Antibody replacements against a ParB family partition protein

A histidine sits in a loop between helices of the target, and the starting antibody Fv gathers side chains from both its chains around it. The target is a ParB/RepB/Spo0J family partition protein from Gammaproteobacteria. All structures and binding outcomes here are computed, not measured.

Target sequence: MSEEEIAAAFFVSVQVVKQRLRLASVSPALLDIYADDGMSLDQLMAFAVNPDHERQQQVWQAVQRSHNKEPYYIRRLLTE

Starting antibody: VH: EVQLVESGGGLVQPGGSLRLSCAASGFTISKSIMSWVRQAPGKGLEWVATITPNDGNTYYLDSVKGRFTISRDSSKNTLYLQMNSLRAEDTAVYYCAPDPHTPNAYWGQGTLVTVSS VL: DIQMTQSPSSLSASVGDRVTITCKASQNIYISVAWYQQKPGKAPKTLIYLANSLQTGVPSRFSGSGSGTDFTLTISSLQPEDFATYFCLQNLISPVTFGQGTKVEIK

Computed backbone of the complex, before any changes:
Amino acid sequence: MSEEEIAAAFFVSVQVVKQRLRLASVSPALLDIYADDGMSLDQLMAFAVNPDHERQQQVWQAVQRSHNKEPYYIRRLLTE
Amino acid sequence: EVQLVESGGGLVQPGGSLRLSCAASGFTISKSIMSWVRQAPGKGLEWVATITPNDGNTYYLDSVKGRFTISRDSSKNTLYLQMNSLRAEDTAVYYCAPDPHTPNAYWGQGTLVTVSS
Amino acid sequence: DIQMTQSPSSLSASVGDRVTITCKASQNIYISVAWYQQKPGKAPKTLIYLANSLQTGVPSRFSGSGSGTDFTLTISSLQPEDFATYFCLQNLISPVTFGQGTKVEIK
């Protein structure tokens, strides 16, 4: 089923479907942090570029000790 | 044309105070990770302090914690380093610089601080 | 704290030579490495960021590589203006730390 077909079936935009599918690859621990206002949506979406939950969590721990917490930096740490 | 100009250095006795300024043009300081880095004569580079965009969190080299304060004034697009209780080992050229992991990460030319009796 | 160890401490090379400088981090820093050039009496100049990204205005003879703990700065064909000291930096984790520097002398 294509992303367009899913969007139509649930009466939502293709963009919403793409976002939700990407968030499925994010560690539940990080989703909890986002839900508690511990990171921005743009930061959360940066973790979705690599579905390895252990690496996501390791990168989050490193970023907490970092001066740079920007989404572009998170993406680069996850895609090296 | 990004430009950073440091000022406020000079000769000061141990225990004294100085305030360094770094005037920026070509980008917005309050939206950048900004740092002070120092270099003692004939020595390597040593990170001193950082202030982050948005939340304004500050970070310090352990040996300067409690003595130095990094800050910024968004209306003047200027970064500051307040240095109190200065010691001889603080003698260095002080540079301001944005985070290196961005395009156009230029350093200023530095301002000399000499701490001597 | 993360230690950055550069090698060699100094080297001499001829114009046209390929020069390689290495930097080793005491723990995994992914690609959070920058390389700087500093000429006597001048401020440092950023050459490479995020391990392998060339800074604006830097000649293409400079390149960076590596990830994890082992990083390399390469000058593919050394020019007379490349006489300088080169530093690596990690800034994944505070405190930010620099390598001790590599002095490159032109024969």
């Amino acid at each position: 089923m294509s992303e367009e077909e899913i969007a139509a079936a649930f009466f939502v935009s293709v963009q919403v479907v793409k976002q939700r599918l990407r968030l499925a690859s994010v560690s539940p621990a990080l989703l909890d942090i986002y839900a508690d206002d511990g990171m921005s949506l743009d930061q959360l979406m940066a973790f979705a570029v690599n579905p390895d939950h252990e690496r996501q969590q390791q990168v989050w721990q490193a970023v907490q000790r970092s001066h740079n917490k920007e989404p572009y930096y998170i993406r680069r740490l996850l895609t090296e | 044309e990004v430009q950073l100009v440091e000022s406020g250095g000079g000769l000061v006795q141990p225990g004294g105070s100085l305030r360094l300024s770094c005037a920026a043009s070509g980008f917005t300081i309050s939206k950048s990770i900004m740092s002070w880095v120092r270099q003692a004569p004939g020595k390597g580079l040593e990170w001193v302090a950082t202030i982050t965009p948005n939340d304004g969190n500050t970070y310090y080299l352990d040996s300067v914690k409690g003595r130095f304060t990094i800050s910024r004034d968004s209306s003047k697009n200027t970064l500051y380093l307040q240095m109190n209780s200065l010691r001889a080992e603080d003698t260095a050229v002080y540079y301001c610089a944005p985070d290196p992991h961005t395009p156009n990460a230029y350093w200023g030319q530095g301002t000399l601080v000499t701490v001597s009796s | 704290d993360i230690q950055m160890t550069q090698s060699p401490s100094s080297l001499s090379a001829s114009v046209g030579d390929r020069v390689t400088i290495t930097c080793k981090a005491s723990q995994n820093i992914y690609i959070s490495v920058a390389w700087y050039q500093q000429k006597p009496g001048k401020a440092p100049k950023t050459l490479i960021y995020l391990a392998n990204s060339l800074q604006t205005g830097v000649p293409s003879r400079f390149s960076g590589s590596g990830s994890g703990t082992d990083f390399t700065l390469t000058i593919s064909s050394l020019q007379p203006e490349d006489f300088a000291t080169y530093f690596c930096l990690q800034n994944l984790i505070s405190p930010v730390t620099f390598g001790q520097g590599t002095k490159v002398e032109i024969k």

Antibody residues are marked HC (heavy chain) or LC (light chain), and unmarked residues belong to the target. Numbering runs sequentially along each chain. The histidine is H67, and beside it the light chain covers a helical surface that includes V59, A62, Y73 and L77. Each candidate is made from the working design, the best so far.

Q: Does HC T50S reduce binding to the target?

A: Yes, predicted binding falls sharply. HC T50, in CDR-H2, hydrogen-bonds to H67 and rests against it. Serine keeps the hydroxyl, yet the candidate has no reliable docked position. Threonine's methyl group may supply packing or hold the hydroxyl in line.

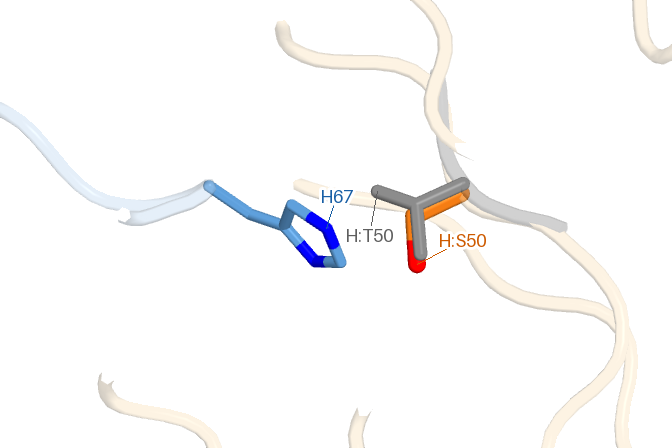
HC T50S is overlaid on the earlier pose near H67, with the old side chain gray, the new one orange and target residues blue. Only one of the repeated predictions is pictured each time, with dashes for its possible hydrogen bonds; a bond that most other predictions lack is treated as absent in the text.

Q: How does LC S32W compare with the working design?

A: It is predicted to underperform by a wide margin. LC S32, in CDR-L1, sits against Y73 and hydrogen-bonds to it. With tryptophan the complex cannot be placed confidently, perhaps because the indole is too large for the space a serine fills.

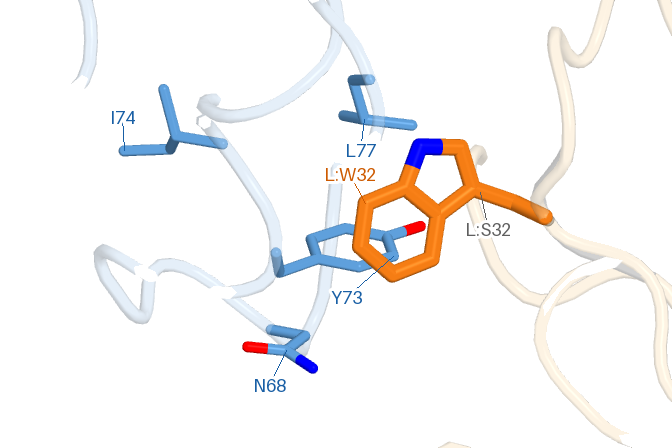
LC S32W is overlaid on the earlier pose near N68, Y73, I74 and L77.

Q: A colleague thinks LC Y30E binds more poorly than the working design. Is that true?

A: Yes, the prediction is far poorer. LC Y30, in CDR-L1, covers the hydrophobic V59 and L77. Glutamate keeps L77 and forms a salt bridge with R55, but leaves V59, while HC I33 and HC T52 lose their packing against H67. The charge pair apparently cannot repay the lost nonpolar contact.

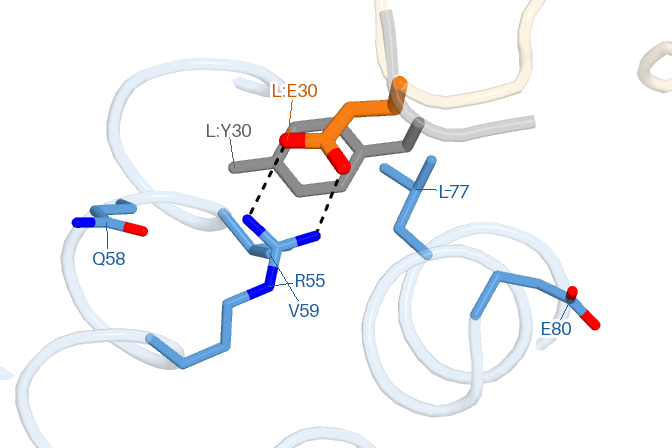
LC Y30E is shown with R55, Q58, V59, L77 and E80.

Q: Can HC I33L out-bind the working design?

A: No, it is predicted to fall far short. HC I33, in CDR-H1, lies against H67 and N68, and leucine leaves the binding geometry uncertain. The two side chains share size and hydrophobicity, so the position of the branch probably matters.

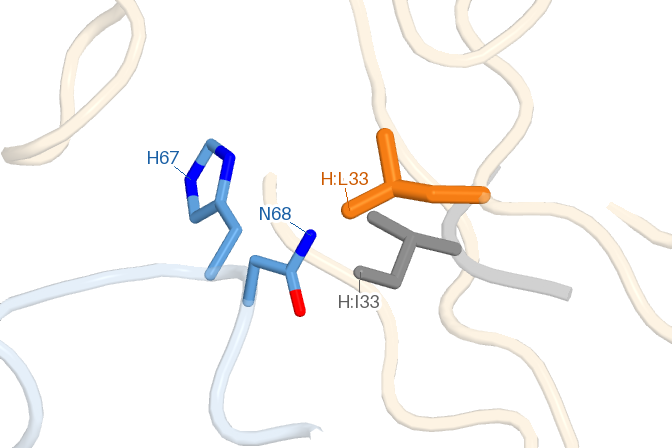
HC I33L is shown with H67 and N68.

Q: Does LC A51V tend to improve or spoil binding?

A: It tends to spoil predicted binding. Neither residue at this CDR-L2 position keeps a contact with the target. Elsewhere, LC I31 gains packing against L77, but HC T50 loses its hydrogen bond to H67. The extra bulk may shift how the antibody sits.

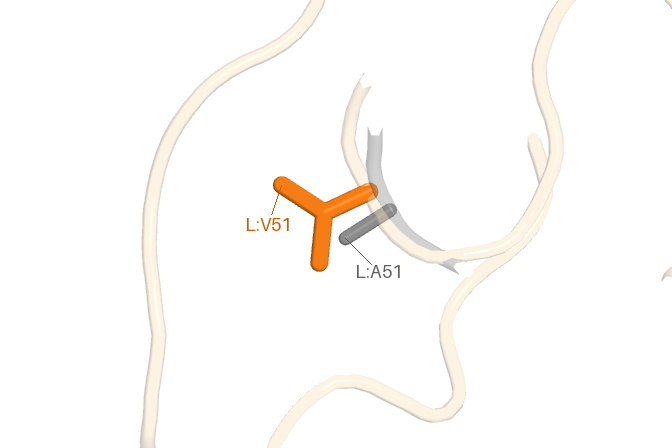
LC A51V is shown with no target residue close enough to draw.

Q: Does HC N54H+D99Y confer improved recognition of the target?

A: Yes, modelled recognition improves, and this becomes the working design. In CDR-H3, HC D99 only grazes N68 and Y72, whereas tyrosine packs against H67 and hydrogen-bonds to it. HC H101 gains a hydrogen bond to N68 and packing with N68 and Y73, while HC T52 eases off H67. HC position 54, in CDR-H2, makes no lasting contact either way. The contacts point toward HC position 99, but neither replacement is tested alone, so the credit belongs to the pair.

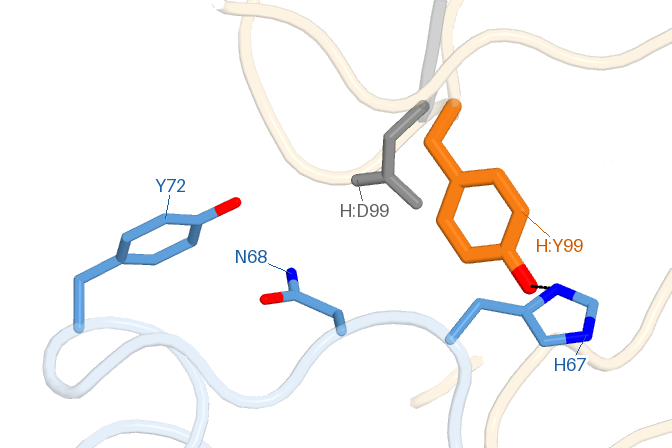
HC D99Y is shown with H67, N68 and Y72.

Q: Does HC T102Y reduce binding to the target?

A: No, predicted binding holds. Threonine and tyrosine at this CDR-H3 position both lean on Y72, and the larger ring finds no new partner. The working design keeps threonine.

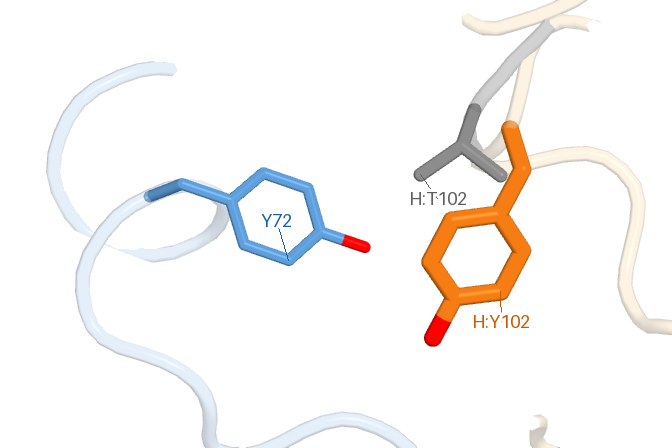
HC T102Y is shown with Y72.

Q: How does HC Y59I fare against the working design?

A: It is expected to underperform badly. Isoleucine at this CDR-H2 position still touches H67, as tyrosine does, but HC T102 loses its packing with Y72 and LC S94 its packing with H67. A flat ring may seat the histidine in a way that a branched aliphatic group cannot.

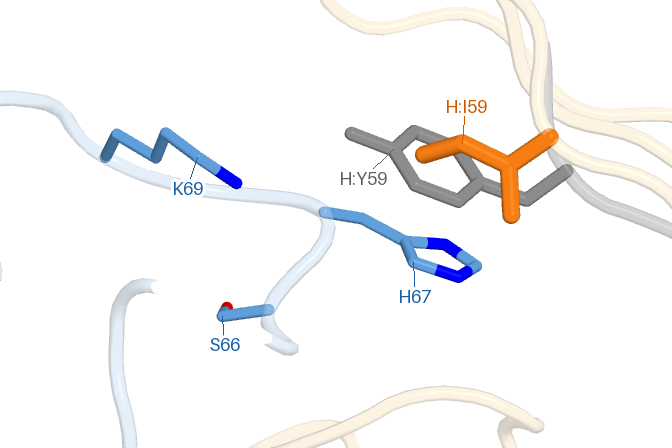
HC Y59I is shown with S66, H67 and K69.

Q: Is it true, as a colleague suspects, that LC V96P binds more poorly than the working design?

A: No, it is predicted to bind more strongly, and it is carried forward. LC V96, in CDR-L3, hardly reaches H67, whereas proline packs against it. Proline also restricts the backbone, which may help hold the loop beside the histidine.

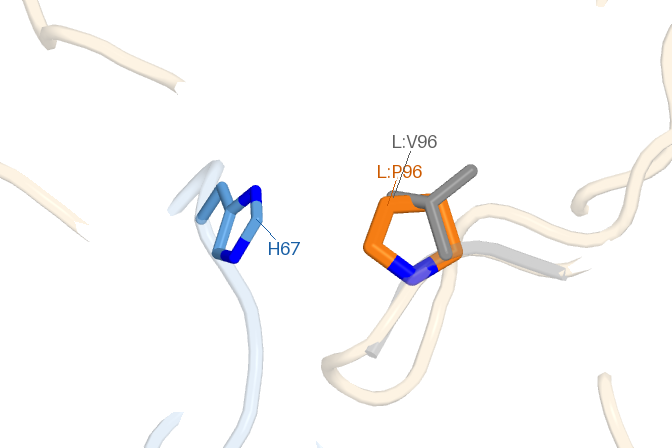
LC V96P is shown with H67.

Q: Can HC I33N out-bind the working design?

A: No, its computed binding falls far short. HC I33 now rests against N68, and asparagine yields no dependable arrangement of the complex. Lost hydrophobicity could contribute, but leucine also fares badly here, so isoleucine's particular shape is the likelier requirement.

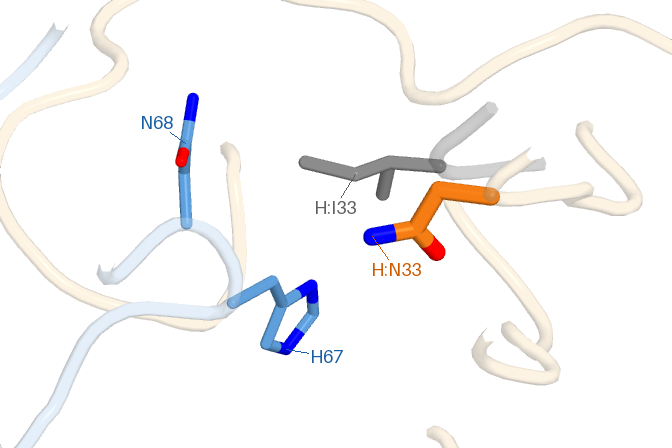
HC I33N is overlaid on the earlier pose near H67 and N68.

Q: Does HC T52L + LC P96L tend to improve or spoil binding?

A: It spoils predicted binding severely. HC T52, in CDR-H2, only brushes H67, and leucine makes fuller contact. The other leucine touches H67 as LC P96 does, while LC L92 loses contact with Y73. Two larger side chains may crowd the histidine, though the blame cannot be divided between them.

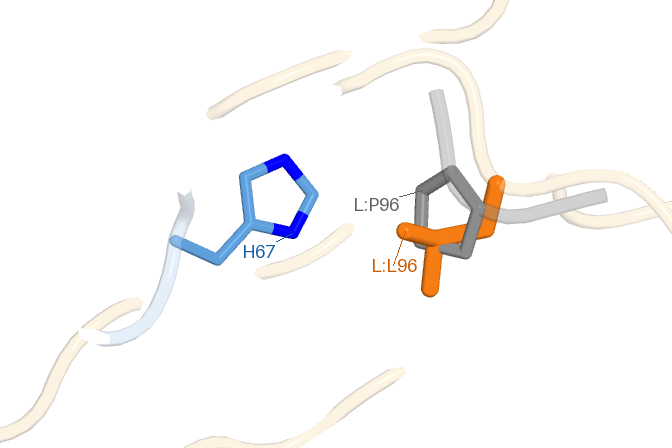
LC P96L is shown with H67.

Q: Does HC Y99L confer improved recognition of the target?

A: No, modelled recognition is about the same, and tyrosine stays. Leucine gives up tyrosine's hydrogen bond and packing with H67, and only skims H67 and N68. Those tyrosine contacts therefore seem dispensable. The earlier gain might instead reflect removal of the aspartate's charge, or HC N54H.

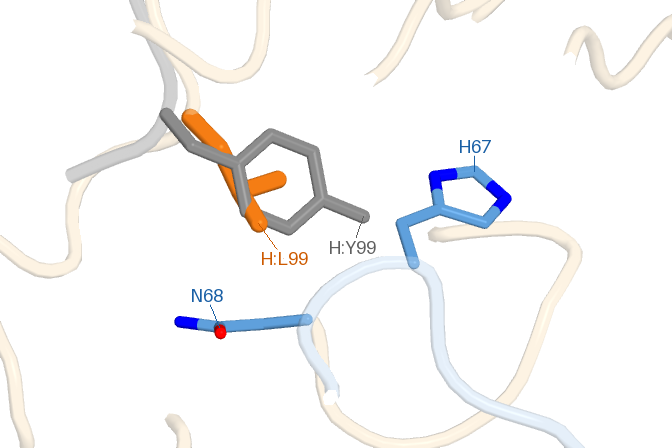
HC Y99L is shown with H67 and N68.

Q: Does LC P96Q reduce binding to the target?

A: No, binding is predicted to hold. Glutamine keeps proline's packing with H67 and adds a hydrogen bond to it. HC T52 regains H67, while LC L92 loses Y73, so the changes may cancel. The same loss appears in the double leucine candidate, and by itself it probably does not explain that steep drop. Proline stays in the working design.

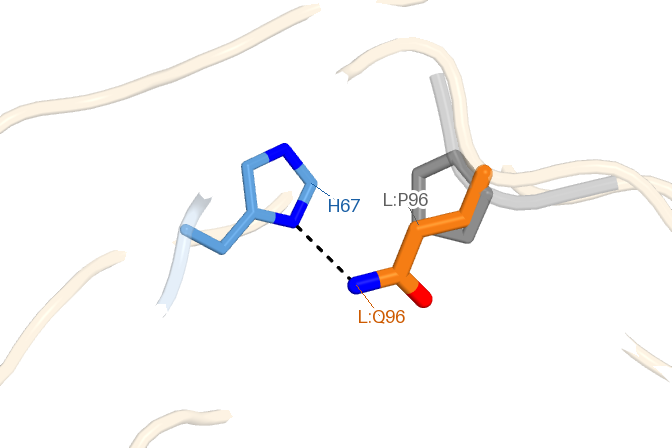
LC P96Q is shown with H67.

Q: How does HC Y59E + LC S94D compare with the working design?

A: It is predicted to underperform greatly. HC Y59 flanks H67, while LC S94, in CDR-L3, touches H67, hydrogen-bonds to it and forms a backbone-to-backbone hydrogen bond with R65. With both replaced, no trustworthy pose emerges. Burying carboxylates may be costly, but given HC Y59I, losing the ring could be enough.

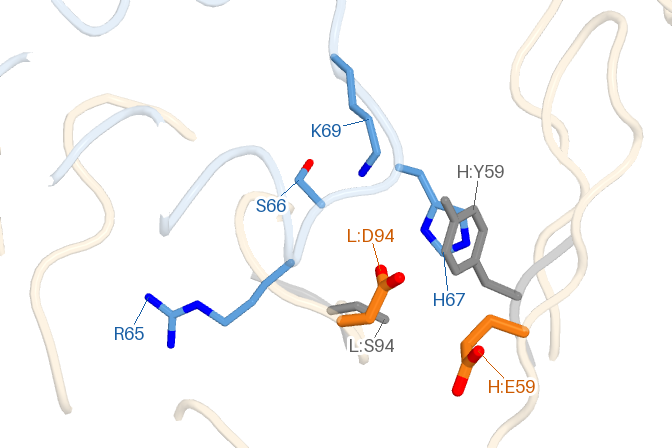
HC Y59E + LC S94D is shown with R65, S66, H67 and K69.

Q: A colleague believes HC N104G binds more poorly than the working design. Do you agree?

A: No, its predicted binding is stronger, and it joins the working design. Neither asparagine nor glycine at this CDR-H3 position steadily touches the target, but HC H101 gains a hydrogen bond to Y72. Glycine allows backbone angles that other residues resist, which may let the loop settle more favorably.

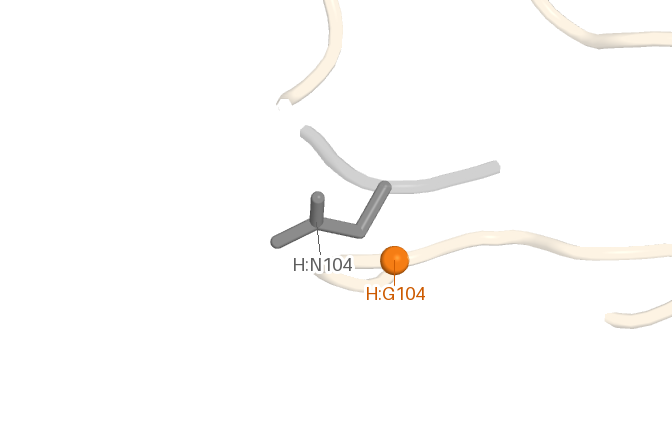
HC N104G is shown with no target residue close enough to draw.

Q: Can HC Y59L + LC S32G out-bind the working design?

A: No, it falls far short in the prediction. The replacements remove both the ring beside H67 and the serine side chain that meets Y73, and the candidate has no convincing docked position. Either loss could be responsible, although the result agrees with the other candidates lacking HC Y59.

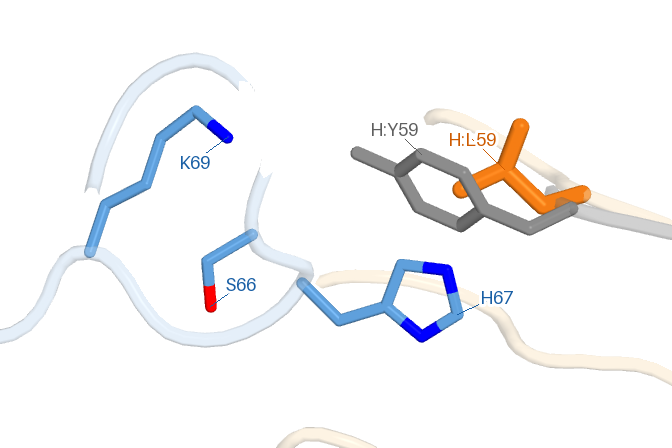
HC Y59L is shown with S66, H67 and K69.

The best design overall carries HC N54H+D99Y+N104G and LC V96P. Its predicted binding is far better than that of the starting antibody, and its interface is modelled with confidence.

Final antibody: VH: EVQLVESGGGLVQPGGSLRLSCAASGFTISKSIMSWVRQAPGKGLEWVATITPHDGNTYYLDSVKGRFTISRDSSKNTLYLQMNSLRAEDTAVYYCAPYPHTPGAYWGQGTLVTVSS VL: DIQMTQSPSSLSASVGDRVTITCKASQNIYISVAWYQQKPGKAPKTLIYLANSLQTGVPSRFSGSGSGTDFTLTISSLQPEDFATYFCLQNLISPPTFGQGTKVEIK

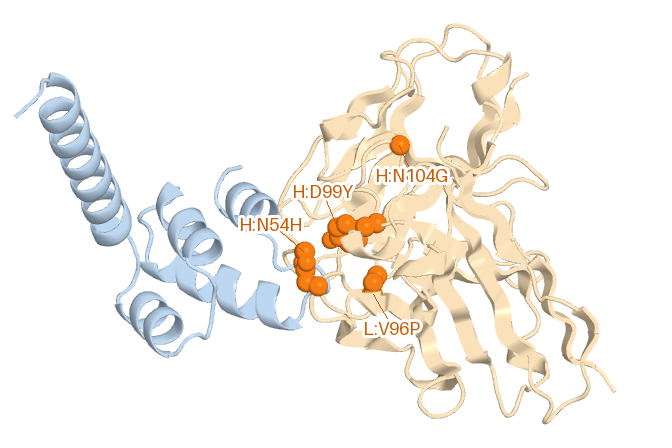
The final complex is shown with the target pale blue, the antibody pale orange and the side chains that differ from the start as orange spheres.

The predictions favor a closely fitted pocket around H67: isoleucine at HC 33, threonine at HC 50 and the tyrosine ring at HC 59, with proline or glutamine at LC 96. HC W47 and LC S94 also line the pocket, though neither is tested alone. On the helical surface, the predictions favor the aromatic LC Y30 over V59 and L77, and the small, hydrogen-bonding LC S32 against Y73.

CDR-H3 allows more freedom. Tyrosine at HC 99, which bonds to N68 rather than H67 in the final model, does about as well as leucine, and HC 102 accepts threonine or tyrosine. Away from direct contact, the predictions favor small residues at HC 104 and LC 51. They disfavor reshaping the pocket at HC 33, 50 or 59, even conservatively, putting a bulky residue at LC 32, and trading the hydrophobic cover of LC Y30 for a salt bridge.